Design review of a minibinder against MprA

The target is the bacterial response regulator MprA.

Target sequence: MNTRKKILLVDDDLDLLEQNKLLIESKGYEVITATSGKEGFEVFKKTKPDACVVDLIMEEHDSGFVLCYRIKNDEHGKKIPVFILTSATYDTGFKFGASTSEEREWIKADALIHKPVIIEEFVEKLEAFYELKK

Starting binder: SRLEREKRVMEYILLSYRVVNKYKKEIKEDVGLKITREAVKKEMPNAPDWAYDFVLEVAEDFRKEQIKKLQ

Modelled complex:
């Protein structure tokens, strides 16, 4: 049974947070939540989740990208998938502008997931990450 | 709109990377160089505070990494 993994979900939109929590739980995962980047990193350190899913925009002009950077610098965080949720469909995500291979190398989110979360897509990305770690 | 806010956040993320990459080149030439918030504000005028904090954090992490390589 691979469904007992613990997922940290960070989003300041409480309705989306609850919706996504229920979707992810329906696949047998445990879900832990936070509503800001500061709380998200505190909960991450305390609970050492098996994956993190963070919203790109949070209140007070914080960014899920900053949280992703901090998680990926942590010894535990660098070993787990960290996904960023976005409502945007543009092709200028983290690759916007003239990226060099050095710039791409330290852009650390493992995937972007378009909201609303399509649960089959989420599970596929998660399984792909764990397969590559083998 | 939310899309417009996401676009602005992404623009500041990309600007932050460009500024950090400039500092990485300077730090490679002088590993003792410490980047100040005032310098970052000159590079990114009117940016939100999280962007200044981000650039400073990434630049300092890089500087520490370069020092470790010399040991």
């Amino acid at each position: 049974m691979n469904t007992r993994k613990k997922i940290l979900l960070v989003d300041d939109d409480l309705d989306l947070l609850e919706q996504n929590k229920l979707l992810i739980e329906s696949k047998g995962y445990e879900v832990i939540t936070a509503t800001s980047g500061k709380e998200g990193f505190e909960v991450f350190k305390k609970t050492k989740p098996d994956a993190c899913v963070v919203d790109l925009i949070m209140e007070e002009h914080d960014s899920g990208f900053v949280l992703c950077y901090r998680i990926k610098n942590d010894e535990h965080g660098k070993k787990i998938p960290v996904f960023i949720l976005t409502s945007a469909t543009y092709d200028t995500g983290f690759k916007f502008g003239a990226s060099t291979s050095e710039e791409r190398e330290w852009i650390k989110a493992d995937a972007l997931i378009h909201k609303p979360v399509i649960i089959e897509e989420f599970v596929e990305k998660l399984e792909a990450f764990y397969e590559l770690k083998k | 709109s939310r899309l417009e806010r996401e676009k602005r956040v992404m623009e500041y993320i990309l600007l932050s990377y460009r500024v950090v990459n400039k500092y990485k080149k300077e730090i490679k030439e002088d590993v003792g160089l410490k980047i100040t918030r005032e310098a970052v504000k000159k590079e990114m005028p009117n940016a939100p505070d999280w962007a200044y904090d981000f650039v400073l954090e990434v630049a300092e992490d890089f500087r520490k990494e370069q020092i470790k390589k010399l040991q």

Every structure and binding outcome here is a computed prediction, and nothing has been measured.

Trial 1 changes the starting binder, the first template, at three positions: glutamate 6 to arginine in helix 1, and phenylalanine 54 to methionine and glutamate 57 to alanine in helix 3. Glu6 hydrogen-bonds to the target's Thr86–Ala88 stretch, Phe54 lies against target Phe65, Val66 and Tyr69, and Glu57 forms a salt bridge with target Arg70. With these replacements in place, predicted binding falls sharply. No reliable pose emerges, possibly because both helices lose anchoring contacts.

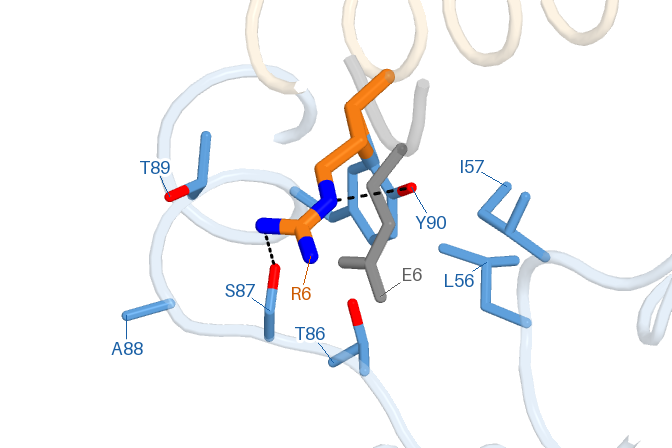
Glutamate 6 (gray) to arginine (orange), with target residues including Thr86, Ser87 and Ala88 in blue. Only one of the repeated predictions is pictured each time, with dashes for its possible hydrogen bonds; the text goes by what most predictions agree on, which may be fewer bonds.

Trial 2 changes arginine 5 to lysine, glutamate 6 to glutamine and lysine 24 to methionine. Arg5 and Glu6 touch target Ile57, while Lys24 grazes target Trp106. Predicted affinity is badly compromised. The binder again has no dependable placement, hinting that even the similarly sized glutamine cannot stand in for Glu6.

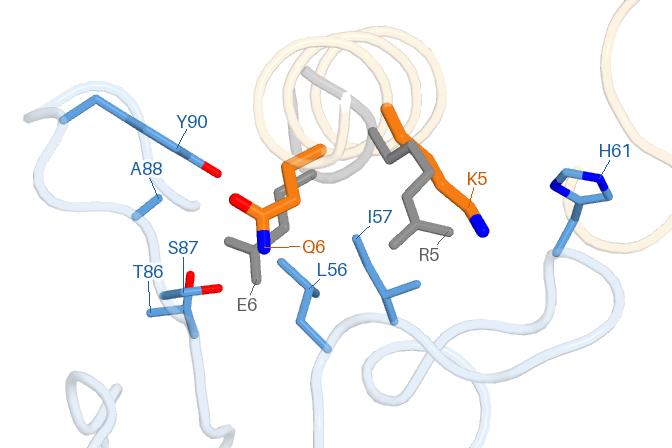
Glutamate 6 to glutamine and arginine 5 to lysine, overlaid on the template's pose near target Ile57 and Ser87.

Trial 3 changes arginine 18 to glutamine, phenylalanine 54 to isoleucine and glutamate 57 to arginine. Arg18 brushes target Phe96, and the other two meet target Tyr69. For this combination, modelled binding is lower. Gln18 has no lasting contact, Ile54 trades target Val66 for Trp106, and Arg57 sits beside target Arg70, where repulsion probably replaces attraction.

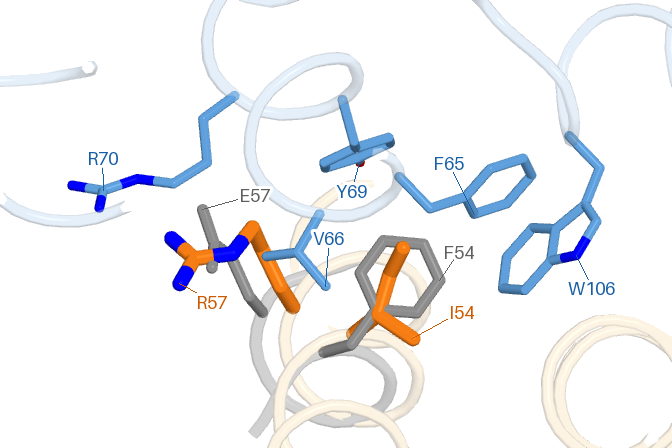
Phenylalanine 54 to isoleucine and glutamate 57 to arginine, with target Tyr69 and Arg70.

Trial 4 changes leucine 3 to isoleucine, lysine 7 to glutamate and methionine 10 to tyrosine. On the target, Leu3 touches Ala88, Lys7 grazes Tyr90, and Met10 meets Leu56, Tyr90, Gly93 and Phe94. This binder is predicted to stick better and becomes the template. Ile3 and Glu7 make only glancing contacts, whereas Tyr10 reaches target Leu56, Phe94 and Ile107, and Arg18 gains a salt bridge to target Glu103. The ring may fill this hydrophobic patch better, though its effect is not isolated.

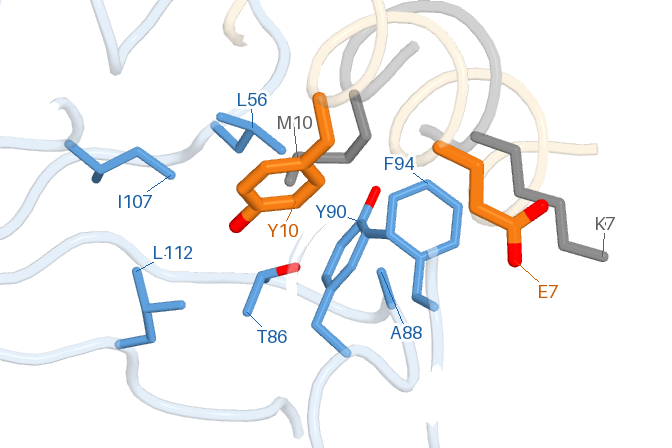
Methionine 10 to tyrosine and lysine 7 to glutamate, with target Leu56, Tyr90, Phe94 and Ile107.

Trial 5 changes arginine 5 to tyrosine, glutamate 6 to valine and phenylalanine 54 to tyrosine. Glu6 still bonds to target Thr86–Ala88, and Phe54 now also reaches target Trp106. With these in place, computed binding drops steeply. The pose shifts, Val6 retains only target Ile57, and Tyr54 loses target Val66 and Trp106. Valine's side chain cannot hydrogen-bond, which likely contributes.

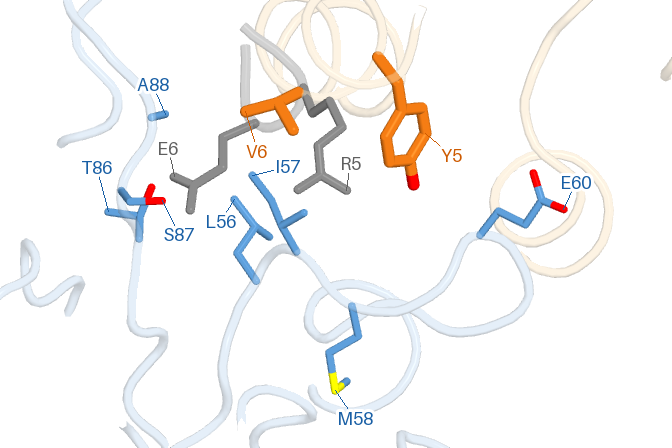
Glutamate 6 to valine and arginine 5 to tyrosine, with target Ile57 and Thr86.

Trial 6 changes leucine 14 to methionine, arginine 18 to phenylalanine and phenylalanine 54 to tryptophan. Leu14 and Arg18 engage target Glu103, and Phe54 covers the patch around target Phe65. Expected affinity is reduced. Met14 and Phe18 turn to target Phe96, and Trp54 leaves target Phe65. The new packing may not repay the lost salt bridge.

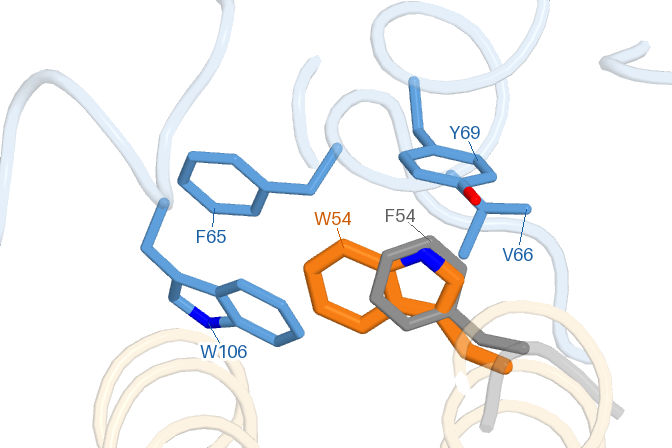
Phenylalanine 54 to tryptophan, with target Phe65, Val66, Tyr69 and Trp106.

Trial 7 changes valine 9 to alanine and tyrosine 17 to valine, both in helix 1. Val9 touches target Leu56, and Tyr17 touches target Glu102, Glu103 and Trp106. For this pair, predicted binding is higher, and both are carried forward. The smaller side chains touch less, but Arg2 gains a salt bridge to target Asp12 and Trp50 reaches target Phe65, so the benefit may be indirect.

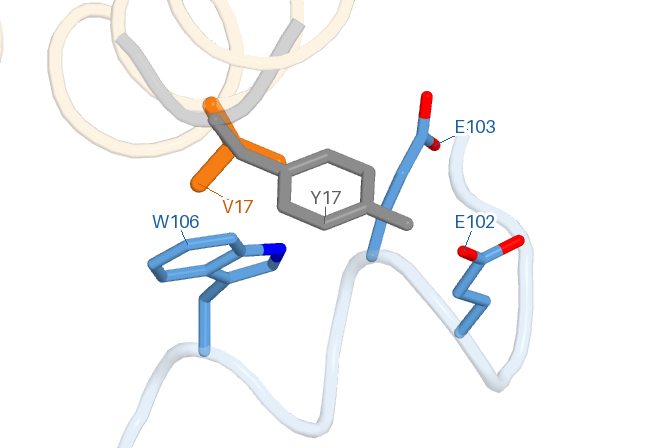
Tyrosine 17 to valine, with target Glu102, Glu103 and Trp106.

Trial 8 changes tyrosine 10 to arginine and phenylalanine 54 to glutamate. Tyr10 here contacts target Leu56, Thr86 and Thr92, while Phe54 keeps its largely aromatic patch. The variant is expected to stick far worse than the template. It finds no convincing pose, plausibly because burying charges against nonpolar surfaces is costly.

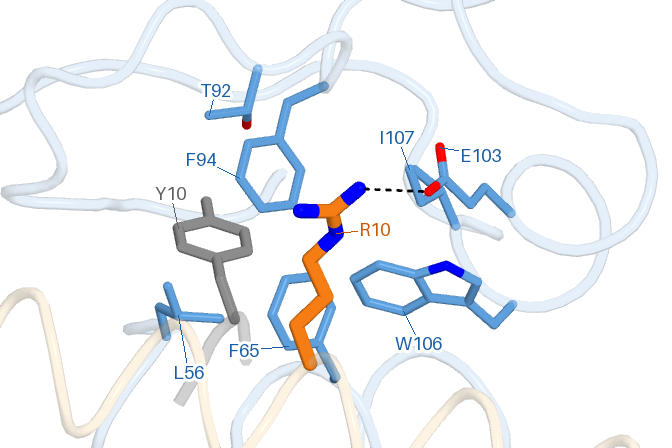
Tyrosine 10 to arginine, with target Leu56, Phe65 and Thr92.

Trial 9 changes lysine 64 to glutamine, at a helix 3 position without persistent target contact. With it in place, modelled binding stays level and the template stands. Gln64 also lacks a partner, which likely explains the indifference.

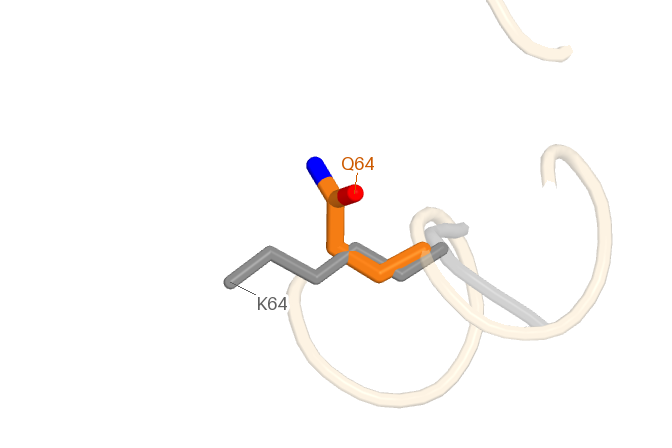
Lysine 64 to glutamine, with no target residue near enough to draw.

Trial 10 changes valine 17 to tyrosine, lysine 34 to arginine in a loop, and valine 55 to alanine in helix 3. Only Val17 touches the target, at Glu103 and Trp106. Predicted affinity improves, making this the template. In a shifted pose, Tyr17 rests against target Tyr69, Trp106 and Ile107 and hydrogen-bonds to the Trp106 backbone. Since removing and restoring this tyrosine both accompany gains, its value may depend on context, or the companion replacements may be responsible.

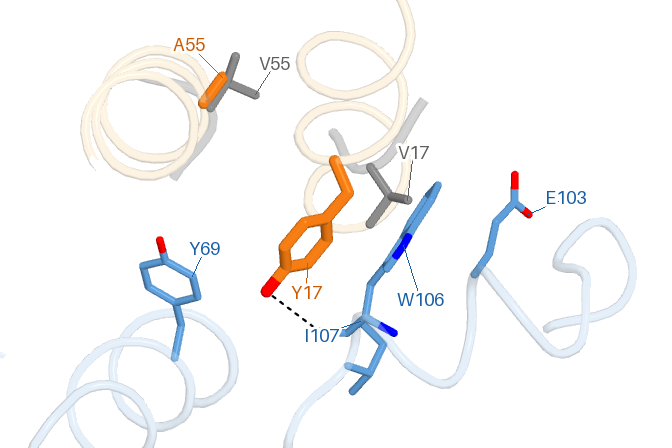
Valine 17 to tyrosine and valine 55 to alanine, with target Tyr69, Trp106 and Ile107.

Trial 11 changes glutamate 38 to alanine, off the interface in helix 2. For this replacement, computed binding is steady, and it is not kept. Ala38 likewise stays clear of the target, so the position probably matters little to the interface.

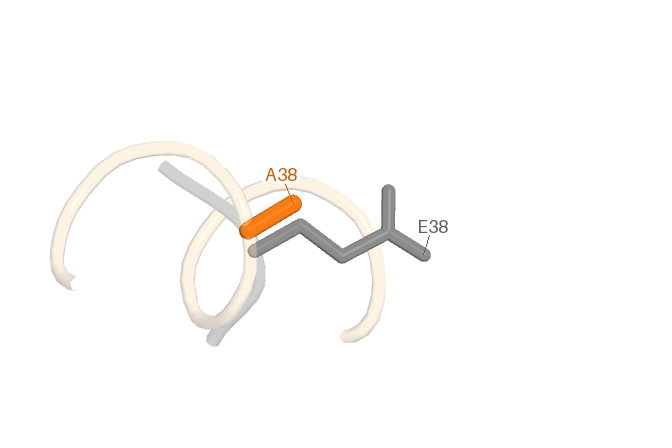
Glutamate 38 to alanine, with no target residue within drawing range.

Trial 12 changes isoleucine 3 to phenylalanine, glutamate 6 to lysine and leucine 14 to phenylalanine. Ile3 and Glu6 meet target Ser87, and Leu14 meets target Glu103 and Ile107. This binder is predicted to hold much less well than the template. The pose moves, putting Phe3 on target Thr89, Phe14 on target Trp106, and Lys6 on target Ile57 and Tyr90. Losing Glu6's hydrogen bonds is a likely cause.

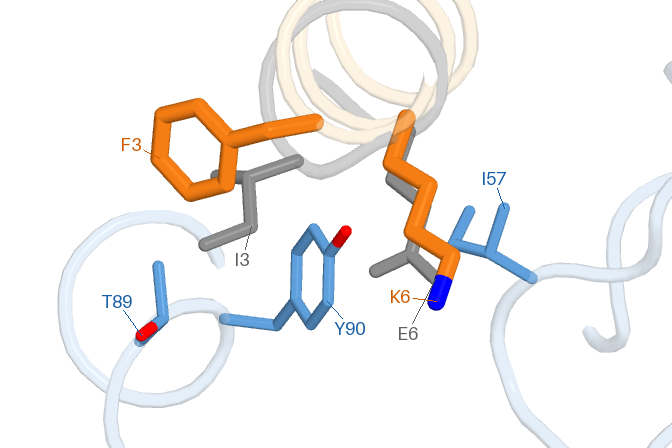
Glutamate 6 to lysine and isoleucine 3 to phenylalanine near target Ile57, Thr89 and Tyr90, with the template overlaid on the new pose.

Trial 13 changes only glutamate 6 to lysine. Glu6 bonds to target Thr86 and Ser87 but lies near the like-charged target Asp55. With lysine in place, predicted binding plunges, and no trustworthy pose remains. This isolates position 6 and suggests that accepting hydrogen bonds matters more there than complementing Asp55.

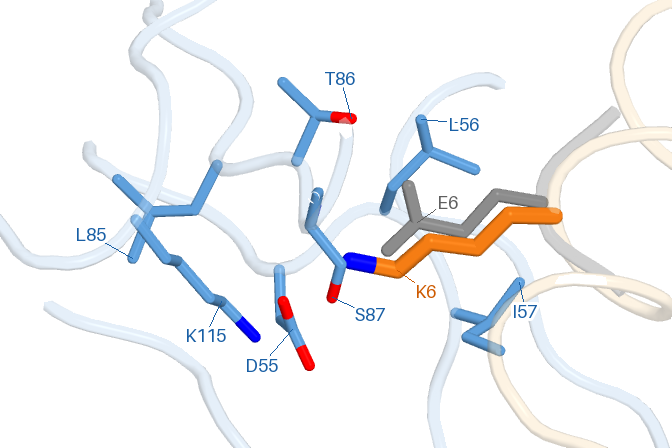
Glutamate 6 to lysine, overlaid on the template's pose near target Asp55, Thr86 and Ser87.

Trial 14 changes tyrosine 17 to phenylalanine, arginine 18 to glutamine and tryptophan 50 to isoleucine. Tyr17 bonds to target Trp106, Arg18 pairs with target Glu103, and Trp50 spans target His61, Ser63 and Val66. Modelled affinity is severely weakened. Phe17 keeps only packing with Trp106, Gln18 disengages, and Ile50 retains only His61. The missing hydroxyl, charge and indole ring could each contribute.

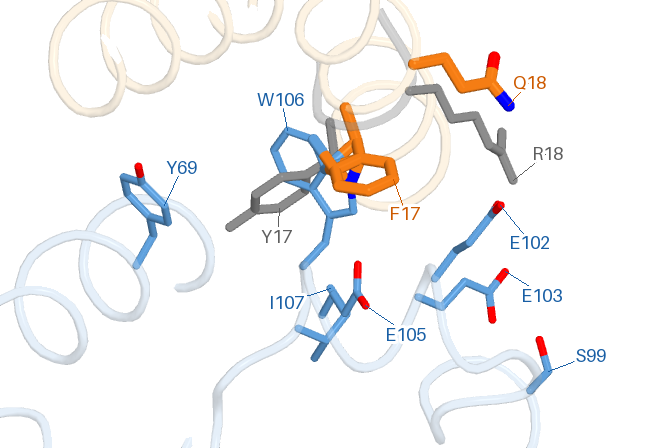
Tyrosine 17 to phenylalanine and arginine 18 to glutamine, with target Glu103 and Trp106.

Trial 15 changes tyrosine 10 to isoleucine, arginine 18 to tyrosine and glutamate 57 to glutamine. Tyr10 now sits among target Phe65, Phe96 and Ile107 and bonds to target Ser99, while the other two form their salt bridges. For this set, expected binding is far lower. The binder shifts, with Ile10 against target Leu56, Phe65 and Tyr90. The vanished salt bridges probably share the blame.

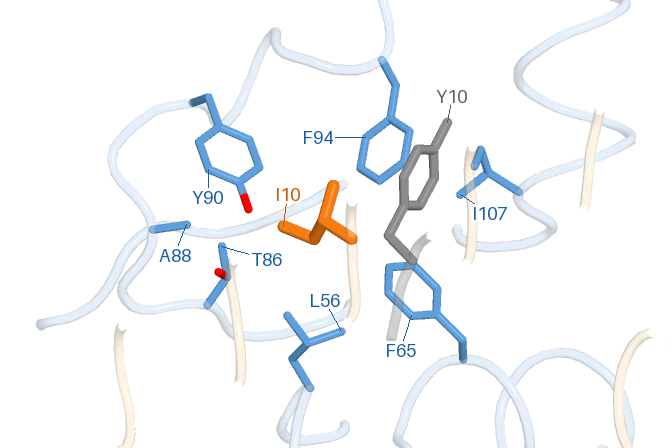
Tyrosine 10 to isoleucine, with target Leu56, Phe65 and Tyr90.

Trial 16 changes tyrosine 10 to methionine and glutamate 57 to glutamine, starting from the same contacts. The binder bearing them is predicted to stick far worse. The pose shifts, Met10 loses target Ser99 and Ile107, and Gln57 merely skims target Tyr69. Keeping Arg18 is thus not enough, though the costs of losing the ring and the bridge to target Arg70 cannot be separated.

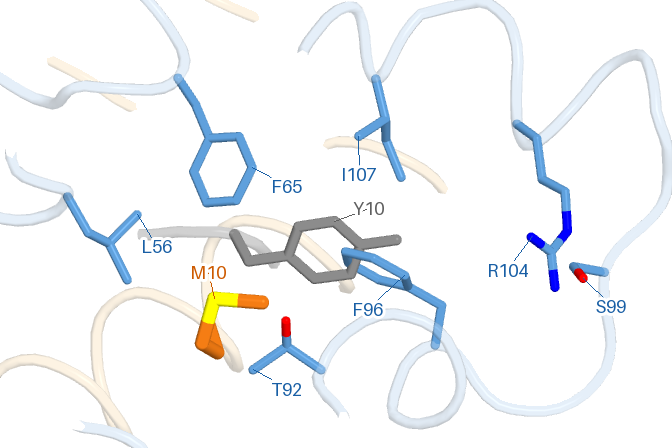
Tyrosine 10 to methionine, with target Phe65, Phe96, Ser99 and Ile107.

Trial 17 changes isoleucine 13 to threonine, where helix 1 meets target Phe65. With threonine in place, predicted binding rises, and it is kept. Thr13 holds that contact and adds target Ile107, while Asp61 gains a hydrogen bond to target Asn73. No bond to the new hydroxyl appears, so the smaller side chain may simply fit better.

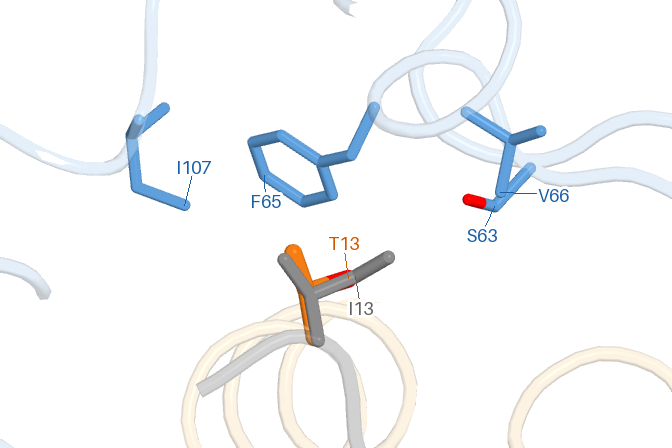
Isoleucine 13 to threonine, with target Phe65 and Ile107.

The trial 17 design is the best overall and is predicted to bind far better than the starting binder.

Final sequence: SRIEREERAYEYTLLSYRVVNKYKKEIKEDVGLRITREAVKKEMPNAPDWAYDFALEVAEDFRKEQIKKLQ

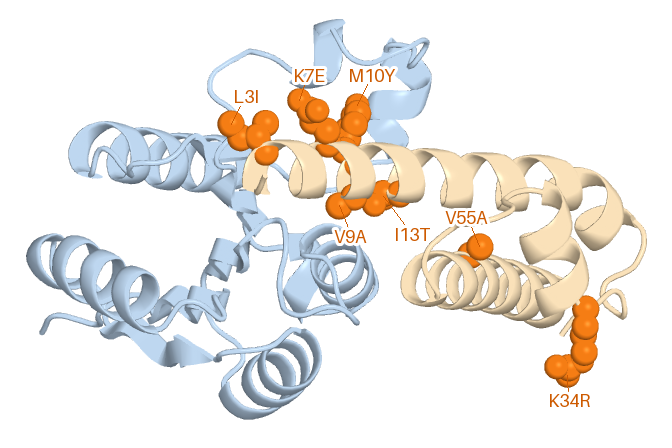
The final complex, with the target pale blue, the binder pale orange and side chains that differ from the start as orange spheres.

The predictions favor a binder that grips MprA through helices 1 and 3. The clearest preference is for glutamate at position 6, bonded to target Thr86–Ala88, since every variant lacking it fares far worse. Threonine is preferred to isoleucine at position 13. Evidence from combined replacements supports Tyr10 among target Phe65, Phe96 and Ile107, Trp50 over target His61 and Val66, and Phe54 against target Val66 and Tyr69. It also supports the salt bridges from Arg18 to target Glu103 and from Glu57 to target Arg70. Tyr17 suits target Trp106 in the final pose, although valine serves in an earlier one. The predictions argue against replacing Glu6, placing charges at positions 10 and 54, shrinking Trp50 or giving up those salt bridges.